Scientist: I'm looking at a nanobody set against a nucleoside deaminase from Salinibacterium, possibly just one domain of it. Residue numbers simply run along each chain, not by an antibody scheme.
The target's sequence: MTAADRPSQITNAMRAALELSADAITAGEFPYGAVVIDAYGVIVGRAHDRVETDDDLTSHAEILAVQDAVRNHGRSLAGCTLVSGVEPCAMCFSAAWTAGVEHLVFGLSMSEMLQLRPDALDEISIDSVALSALTERRISVTSGVLADECRTLWAR
The starting nanobody: QVQLVESGGGLVQAGGSLRLSCAASGIISSIYNMGWYRQAPGKERELVAGIVVSSGETYYADSVKGRFTISRDNAKNTVYLQMNSLKPEDTAVYYCAASRPGRGAPKYWGQGTQVTVSS

This is the structural model for those sequences.
């Protein structure tokens, strides 16, 4: 079996995150989905939002995916990538950074998502690039992955 | 724990106006934002407009900006949607909905009120 190259690993991870986003809709949540992949592209954590489901304001897809990855991969997520349909908020960025995540990949920026669904309000208005610039250990940021597929889930 | 009751729908000719009302009762303190969604036959339900209860901040779908205005009467816990310059494309069942804080999807829904815009 030929190992997938890095762009294919990222695309596959984003499709998995978007499948989780679709599951969120069925569960009565906004379509937030996320996965964490290791350096080989193996998914080590996955989740969708459970804010309404668990009555827990911090149960964001990104938080839950990082927690799942820590359980499966180990306390340090060095070498790992967080892949989410929508740009993580400041809370989720900080959790991923604290866990040692080195790369962040998303489909839609928060501003792009809010143009489609302004009812999905999030209050801290700072993007991931700006947050990374405030840290000694920079986290790389890649945007726009499968953006059209992300838009379809959020335009509904 | 929160109940929403819509009123004000009806039949109107293109270019006309309607005003929708949504009265909230129950545990009002749990509501972060209230808004209007609409669903035309054979289509997905879509956001129309909303308002953040505490700040009064409003937001609109692009298709209605400049034509629709959302407002709130704090004393009555009632949200209004003033719909001007109505088009046949605005024909739909309009639903009031309310969300709790923390990026929660709309939790509480009204029964819906029909708006029909004839050409």
């Amino acid at each position: 079996m030929t190992a997938a190259d890095r762009p294919s690993q990222i695309t596959n991870a984003m499709r998995a995150a978007l499948e989780l986003s679709a599951d969120a809709i069925t569960a009565g949540e906004f379509p937030y989905g996320a996965v964490v992949i290791d350096a080989y592209g193996v998914i080590v954590g996955r989740a969708h939002d459970r804010v309404e489901t668990d009555d827990d304001l911090t149960s964001h897809a990104e938080i839950l995916a990082v927690q799942d990855a820590v359980r499966n991969h180990g306390r340090s997520l060095a070498g790992c990538t967080l892949v989410s349909g929508v740009e993580p908020c400041a809370m989720c960025f900080s959790a991923a950074w604290t866990a040692g995540v080195e790369h962040l990949v998303f489909g839609l920026s928060m501003s792009e998502m809010l143009q489609l669904r302004p009812d999905a309000l999030d209050e801290i208005s700072i993007d991931s690039v700006a947050l990374s610039a405030l840290t000694e250990r920079r986290i790389s940021v890649t945007s726009g992955v499968l953006a059209d597929e992300c838009r379809t889930l959020w335009a509904r | 724990q929160v109940q929403l009751v819509e009123s004000g729908g009806g039949l109107v000719q293109a270019g006309g106006s309607l005003r929708l009302s949504c009265a909230a009762s129950g545990i009002i303190s749990s509501i972060y934002n209230m808004g209007w969604y609409r669903q035309a036959p054979g289509k997905e339900r879509e956001l129309v407009a909303g308002i953040v209860v505490s700040s009064g901040e409003t937001y609109y779908a692009d298709s209605v900006k400049g034509r629709f205005t959302i407002s709130r009467d704090n004393a009555k816990n009632t949200v209004y949607l003033q719909m001007n310059s109505l088009k046949p494309e605005d024909t739909a069942v309009y639903y009031c909905a309310a969300s709790r804080p923390g990026r929660g999807a709309p939790k509480y829904w009204g029964q819906g009120t029909q708006v029909t815009v004839s050409s």
How does this starting design sit?

Colleague: Mostly through CDR3, with help from CDR1, CDR2 and the framework. In CDR3, the binder's R103 reaches the target's D49 and E62 with salt bridges, hydrogen-bonds to H60 and lies against Y32. R100 pairs with the target's E52 and D55, while A105 and P106 touch F30. On the other side, the binder's Y37, L47 and Y59 cover P118 and D119, and its Y32 rests on L121. Bear in mind that the structures and the outcome of every round are computed, not measured: they are a prediction model's reasonable guesses about binding.

Scientist: The first round is P101H, in CDR3. What does it do?

Colleague: The modelled interface is about as good as before, so the starting design remains the incumbent. P101 only grazes the target's L57. H101 lies against L57 and D122 and hydrogen-bonds to D122, while neighbouring G102 gains a backbone-to-backbone hydrogen bond with L121. The contacts don't explain why these gains count for so little.

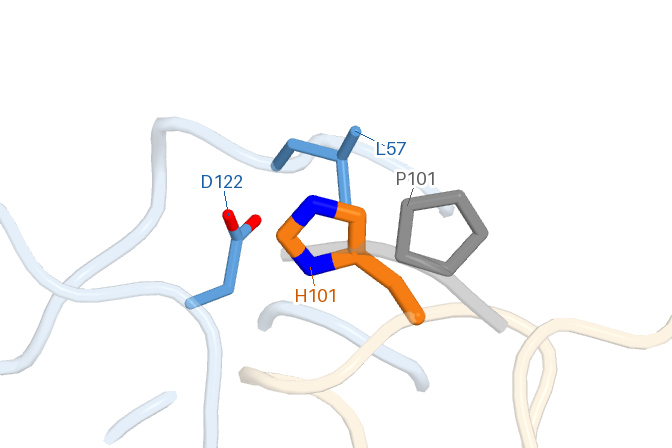
P101H in close-up, with the old side chain gray, the new one orange and the target's L57 and D122 blue. The close-ups each come from a single predicted structure, whose polar contacts are dashed; the description keeps to bonds found in a majority of the models.

Scientist: Next, Y59F + R100G + P106R, from the same incumbent?

Colleague: This trio is predicted to destabilize the complex severely, and the incumbent stays. The model no longer settles on a way for the binder to sit, so there are no new contacts to read. At stake were Y59's packing on P118 and D119, R100's salt bridges to E52 and D55, and P106's contact with F30. Glycine has no side chain to pair with those acids, a likely part of the loss, but the three changes can't be separated.

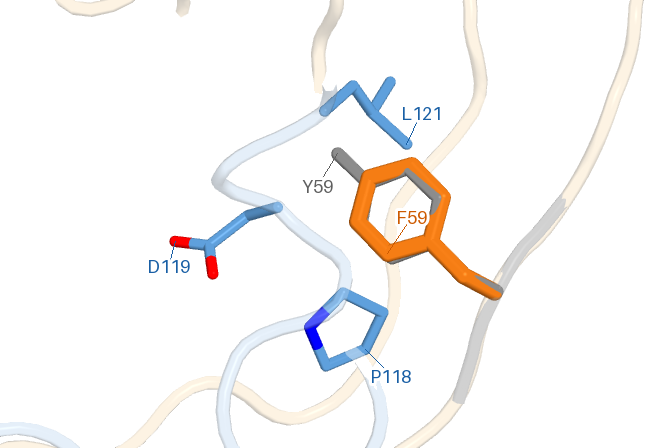
Y59F laid onto the earlier design's pose, near the target's P118, D119 and L121.

Scientist: What about G102A + R103K? Lysine at least keeps the positive charge.

Colleague: Affinity is expected to fall sharply, so neither substitution is kept. The binder shifts on the target. K103 still touches the target's Y32, but gives up H60, D49 and E62 for A120 and a salt bridge with E123. A102 now packs on L57, and the binder's Y32 loses L121. A positive charge alone may not be enough at 103, though G102A could share the blame.

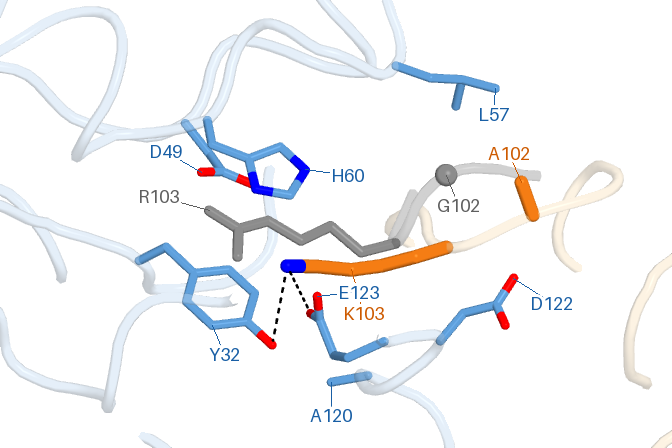
G102A and R103K, with the target's Y32, D49, L57, H60, A120, D122 and E123.

Scientist: And G102H + A105K?

Colleague: The modelled interface deteriorates, though less drastically, and the incumbent holds. H102 gains a hydrogen bond to D122 and packs on it. K105 keeps A105's place against E29 and F30, and its backbone hydrogen-bonds to E52. The only listed loss is P106's contact with F30. On contacts alone this looks like a fair trade, so they don't account for the result.

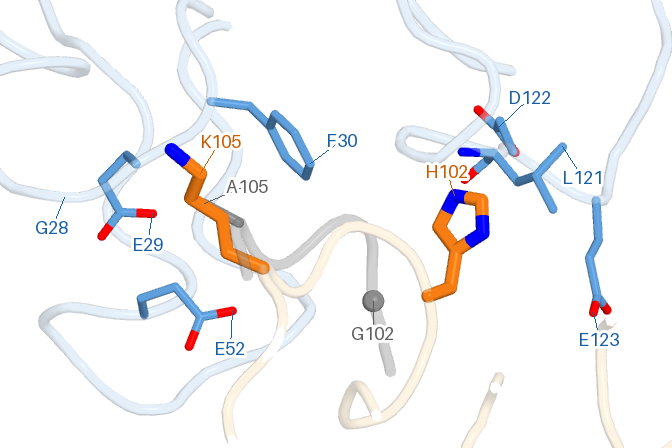
G102H and A105K, with the target's G28, E29, F30, E52, L121, D122 and E123.

Scientist: The next pair is Y59M + R100N. Does it hold?

Colleague: No, it is predicted to destabilize the complex badly, and the incumbent is unchanged. Again the model finds no pose it trusts. Y59 had covered P118 and D119, and R100 had paired with E52 and D55. Asparagine is polar but uncharged, so it can't replace those salt bridges. Whether methionine also hurts is left open.

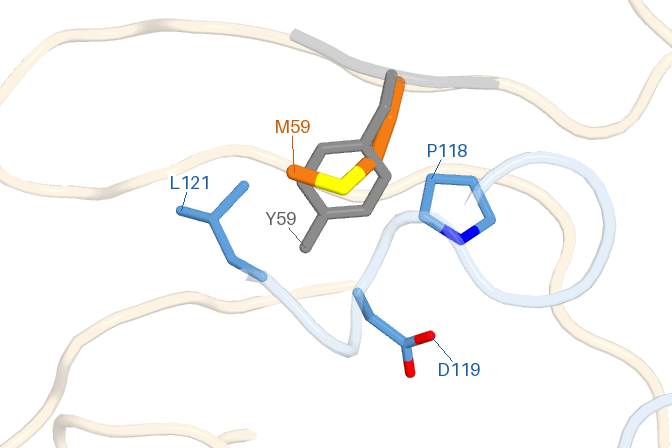
Y59M, beside the target's P118, D119 and L121.

Scientist: Now a single substitution, A105P.

Colleague: The modelled interface improves, and A105P is carried forward in a new incumbent. A105 packed on E29 and F30; P105 covers those two and G28 as well, although P106 lets go of F30. Proline's ring also restricts the backbone, which may help hold this part of CDR3 in a suitable shape.

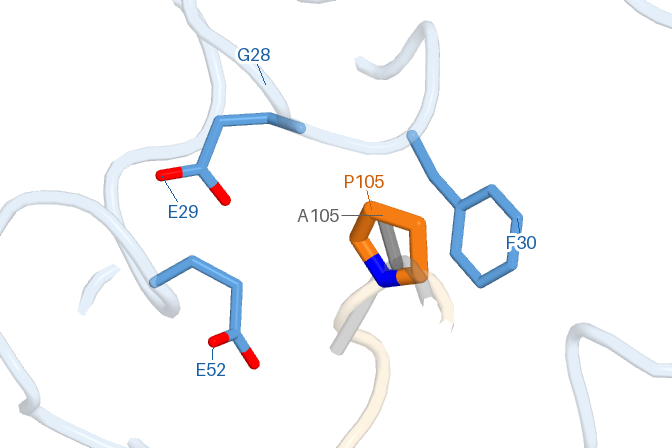
A105P, with the target's G28, E29, F30 and E52.

Scientist: With P105 in place, how does N33D + R103Y + G104N fare?

Colleague: It is expected to reduce affinity greatly, so the A105P design stays. No reliable pose comes out. N33 had only brushed D119, and G104 had skimmed F30, V51 and E52, but R103 carried the salt bridges to D49 and E62. Tyrosine can't supply that charge, and D33 would put a negative charge near the acidic D119. Either could contribute; the round doesn't say which.

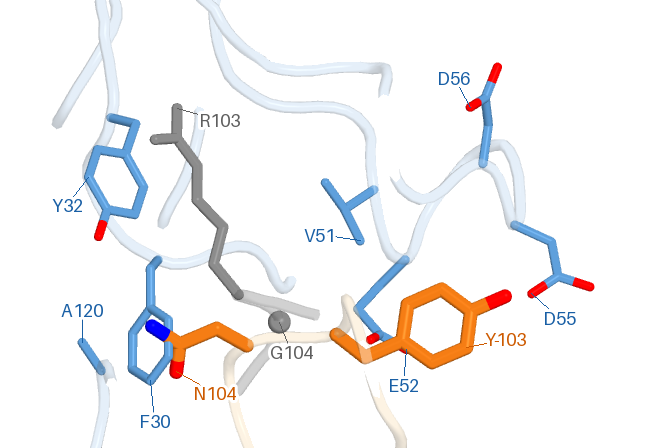
R103Y and G104N laid onto the earlier design's pose, with the target's F30, Y32, V51, E52, D55, D56 and A120.

Scientist: Then P101L + R103Q + G104H?

Colleague: Another steep loss: the modelled interface deteriorates so far that the binder's placement can't be trusted, and the incumbent stands. Glutamine can hydrogen-bond, but it has no charge to offer D49 and E62, so losing R103 is a plausible cause. P101 and G104 made only glancing contacts beforehand, and their separate effects remain unknown.

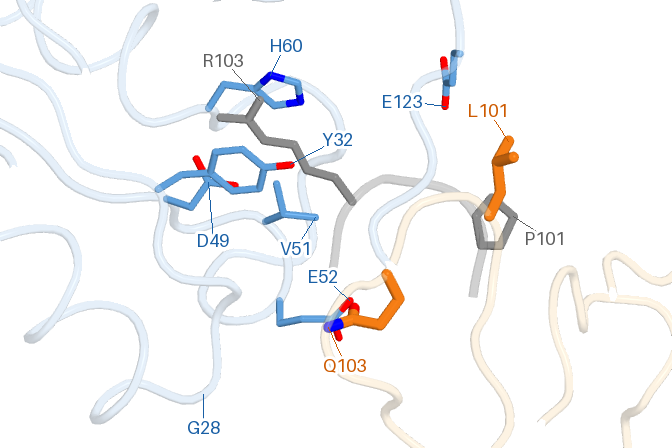
P101L and R103Q laid onto the earlier design's pose, with the target's G28, Y32, D49, V51, E52, H60 and E123.

Scientist: Let's move to CDR1 and CDR2, with Y32T + N33M + Y59H.

Colleague: This one is predicted to destabilize the complex, though not as severely, and nothing is kept. T32 loses the hold that the binder's Y32 had on L121. M33 does gain packing on P118 and D119, but H59 keeps only P118, where Y59 also covered D119 and L121. Swapping two broad aromatic tyrosines for smaller side chains may cost more surface than methionine returns.

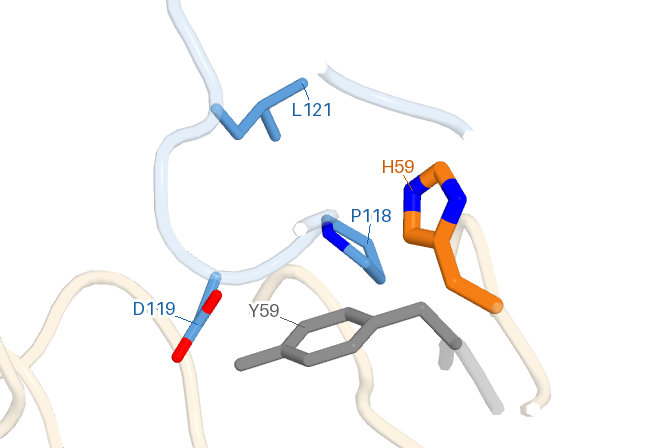
Y59H, with the target's P118, D119 and L121.

Scientist: R103 has only changed in company so far. What does R103L do alone?

Colleague: Affinity is expected to drop heavily, and the incumbent remains. This time the loss belongs to position 103. L103 turns to L121 and D122, giving up the target's Y32, H60, D49 and E62, while P105 swaps G28 for E52. An uncharged, greasy side chain can't satisfy those acids, which is the likely reason.

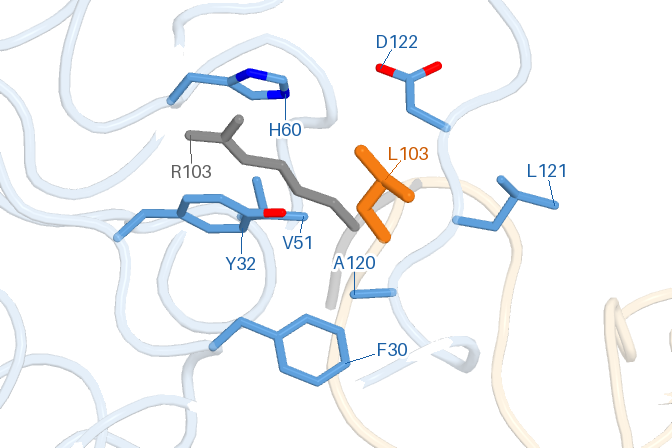
R103L, with the target's F30, Y32, V51, H60, A120, L121 and D122.

Scientist: Next come N33R + V52I together.

Colleague: The modelled interface improves, and both substitutions join the incumbent. N33 barely met D119; R33 packs on it, and its side chain hydrogen-bonds to L121's backbone. I52 has no steady contact, where V52 had only grazed L121. P101 now packs on L57, while P105 loses G28. A positive charge beside D119 suits this acidic patch, so R33 is the likelier source of the gain, but the pair was not split.

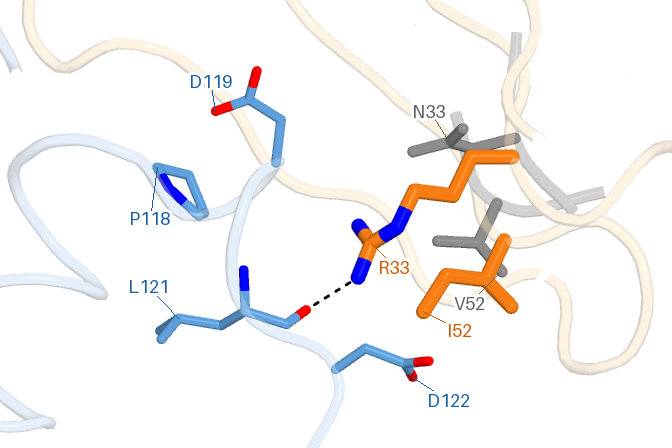
N33R and V52I, with the target's P118, D119, L121 and D122.

Scientist: From that design, what does I28T + R100T do?

Colleague: It is predicted to destabilize the complex strongly, so neither is kept. Position 28 has no steady contact before or after. T100, however, loses R100's salt bridges to E52 and D55. P105 regains G28, but P101 comes off L57. The missing charge at 100 is the natural suspect, though this pair alone can't prove it.

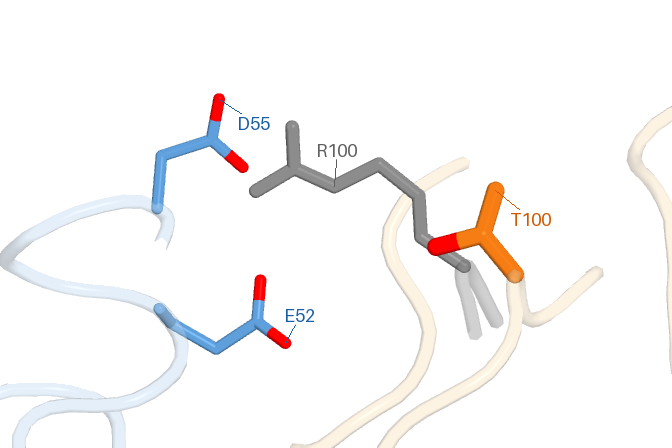
R100T, with the target's E52 and D55.

Scientist: So R100T by itself?

Colleague: Just as with the pair, the modelled interface deteriorates greatly, and R100 stays in the incumbent. That shows R100T is enough to do the damage here. Besides the lost salt bridges, the binder's Y32 gives up a hydrogen bond to D122 and its packing there, and E44 leaves R156. P105's return to G28 doesn't make up for it. Threonine is short and neutral, a poor stand-in beside two acids.

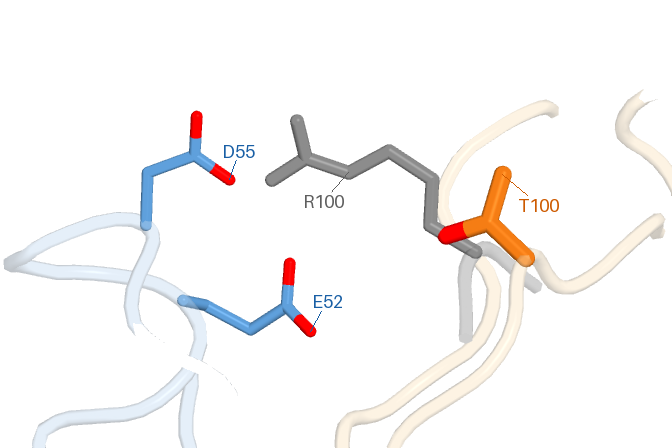
R100T as a single substitution, with the target's E52 and D55.

Scientist: Now R100T comes with company: S55R + R100T + P101S.

Colleague: Together they are expected to enhance affinity, and all three are carried forward. T100 merely skims E52, leaving D55 without its partner, but S101 hydrogen-bonds to E52 in place of P101's packing on L57. Over in CDR2, R55 forms a salt bridge with D122, where S55 had no steady contact. R33 adds side-chain hydrogen bonds to the backbones of P118 and D119, and I52 packs on D122. The new charge at 55 may offset the one lost at 100, though no variant isolates it.

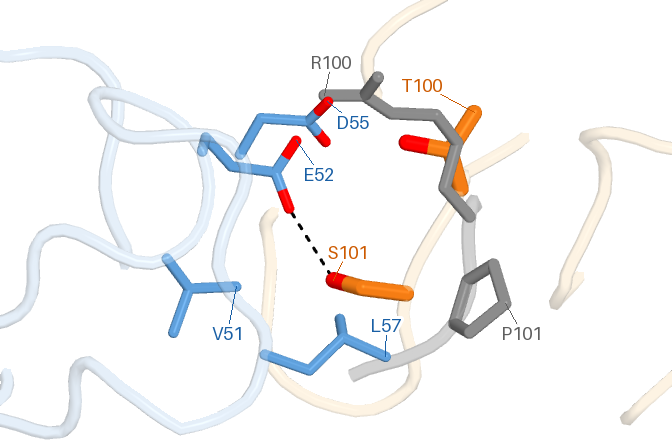
R100T and P101S, with the target's V51, E52, D55 and L57.

Scientist: Back to position 105, with P105I.

Colleague: A large predicted loss of affinity, so proline stays. I105 actually touches more, packing on G28, E29, F30 and E52, but R33 loses its hydrogen bonds to the backbones of P118 and D119. Isoleucine lacks proline's ring, so a less restrained loop is one possible reason.

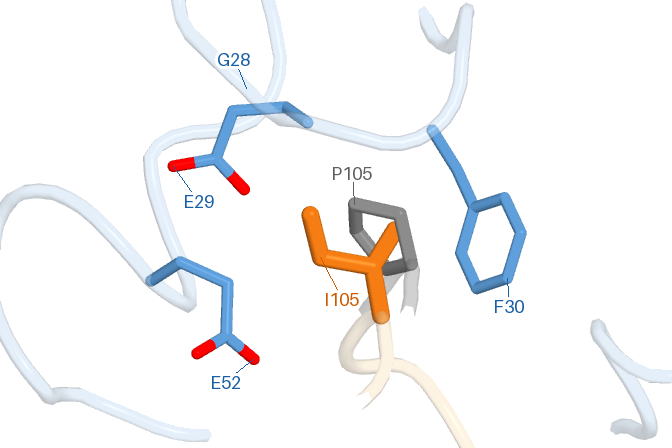
P105I, with the target's G28, E29, F30 and E52.

Scientist: And I52H + P106F?

Colleague: The pair is predicted to destabilize the complex markedly, leaving the incumbent as it was. H52 only grazes L121 instead of packing on D122. F106 moves onto D119, where P106 had brushed F30. R103, P105 and K107 pick up V51, G28 and E52 respectively, but the binder's Y32 loses D122 and R33 loses P118's backbone. A bulky aromatic at 106 may disturb the fit; histidine could equally be at fault.

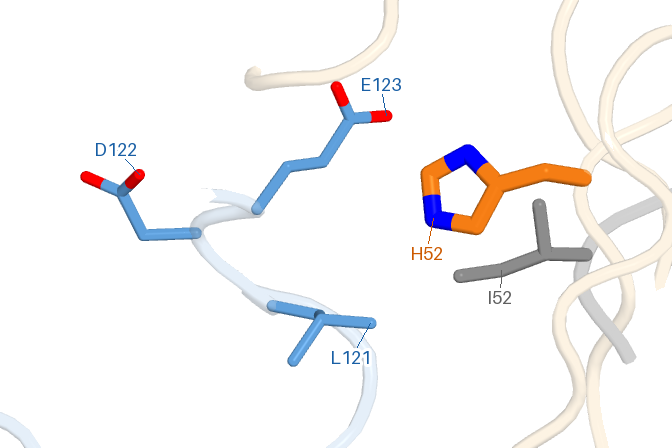
I52H, with the target's L121, D122 and E123.

Scientist: How about Y59W + P105L?

Colleague: The modelled interface deteriorates heavily, and neither is adopted. W59 keeps Y59's packing on P118 and D119, and L105 covers G28, E29 and F30. Elsewhere, R33 drops its hydrogen bonds to the backbones of P118 and L121, and I52 leaves D122. Leucine, like isoleucine, lacks proline's ring, which may matter, but tryptophan isn't cleared.

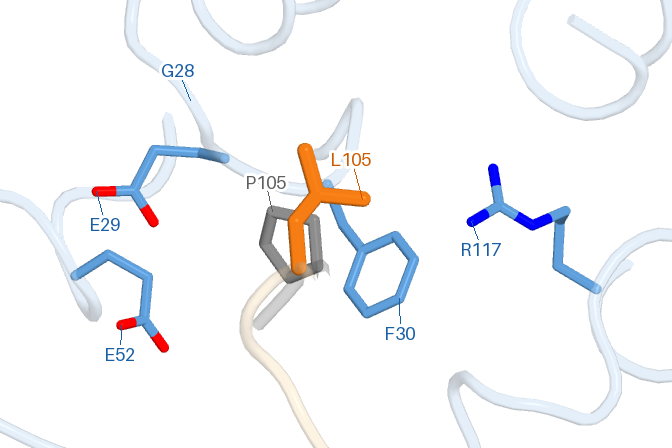
P105L, with the target's G28, E29, F30, E52 and R117.

Scientist: And G102R + R103W?

Colleague: Affinity is expected to fall steeply, with no dependable pose, so the incumbent survives. R103 had been bridging D49, E62 and E123 while holding H60 and the target's Y32. Tryptophan is aromatic but has no charge for those acids. R102 also puts a large side chain where glycine only skimmed D119 to D122, so the blame may be shared.

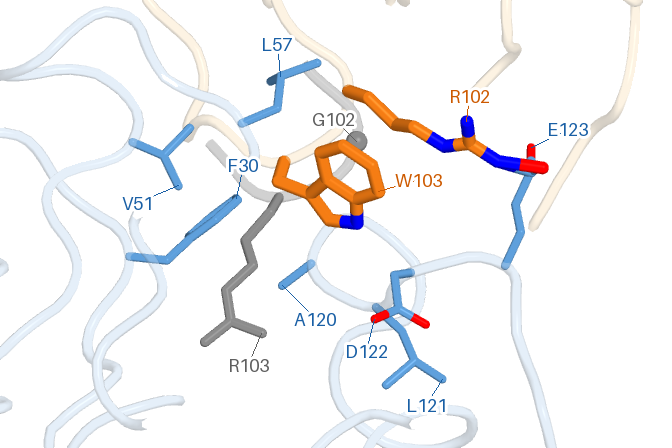
G102R and R103W, with the target's F30, V51, L57, A120, L121, D122 and E123.

Scientist: Which design stands at the end, then?

Colleague: The one carrying N33R + V52I + S55R + R100T + P101S + A105P. Its modelled interface is far better than the starting design's, and the predicted pose is confident.
The final nanobody: QVQLVESGGGLVQAGGSLRLSCAASGIISSIYRMGWYRQAPGKERELVAGIIVSRGETYYADSVKGRFTISRDNAKNTVYLQMNSLKPEDTAVYYCAASTSGRGPPKYWGQGTQVTVSS

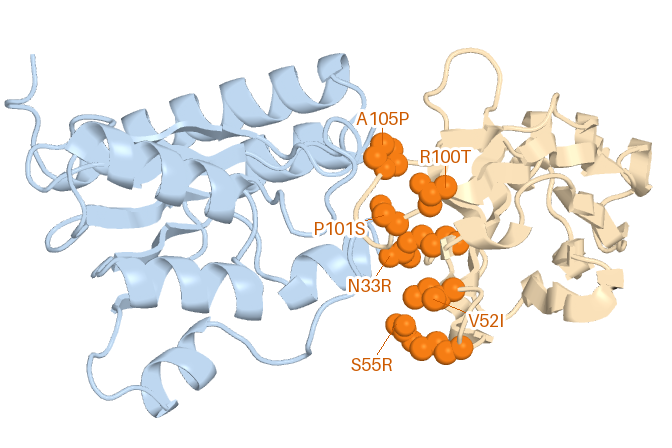
The whole final complex, target pale blue and binder pale orange, with the side chains that differ from the start as orange spheres.

Scientist: What does this target want from a binder?

Colleague: The predictions favor positive charge, well placed, against an acidic surface. R103 is the anchor, serving D49, E62 and E123 as well as H60 and the target's Y32. Leucine fails there alone, and lysine, tyrosine, glutamine and tryptophan all sit in losing combinations. R33 suits the stretch from P118 to L121, and R55 suits D122, though both arrived with other changes.

Position 105 favors proline against E29 and F30: it beats alanine, and isoleucine fails alone. Position 100 depends on its surroundings. Losing arginine there is costly by itself, yet tolerated once R55 and S101 are present.

Scientist: And what should be avoided?

Colleague: Avoid neutral side chains at 103, and don't judge a substitution by how much it touches, as P105I shows. Keeping Y59 on P118 and D119 is the safer choice, since phenylalanine, methionine, histidine and tryptophan all appear in losing rounds, but never alone. The same caution covers G102 and G104, where every replacement came in a losing combination. One loose end is the binder's E57, which sits near D122 with the same negative charge. No round changes it, so whether replacing it would help is an open question.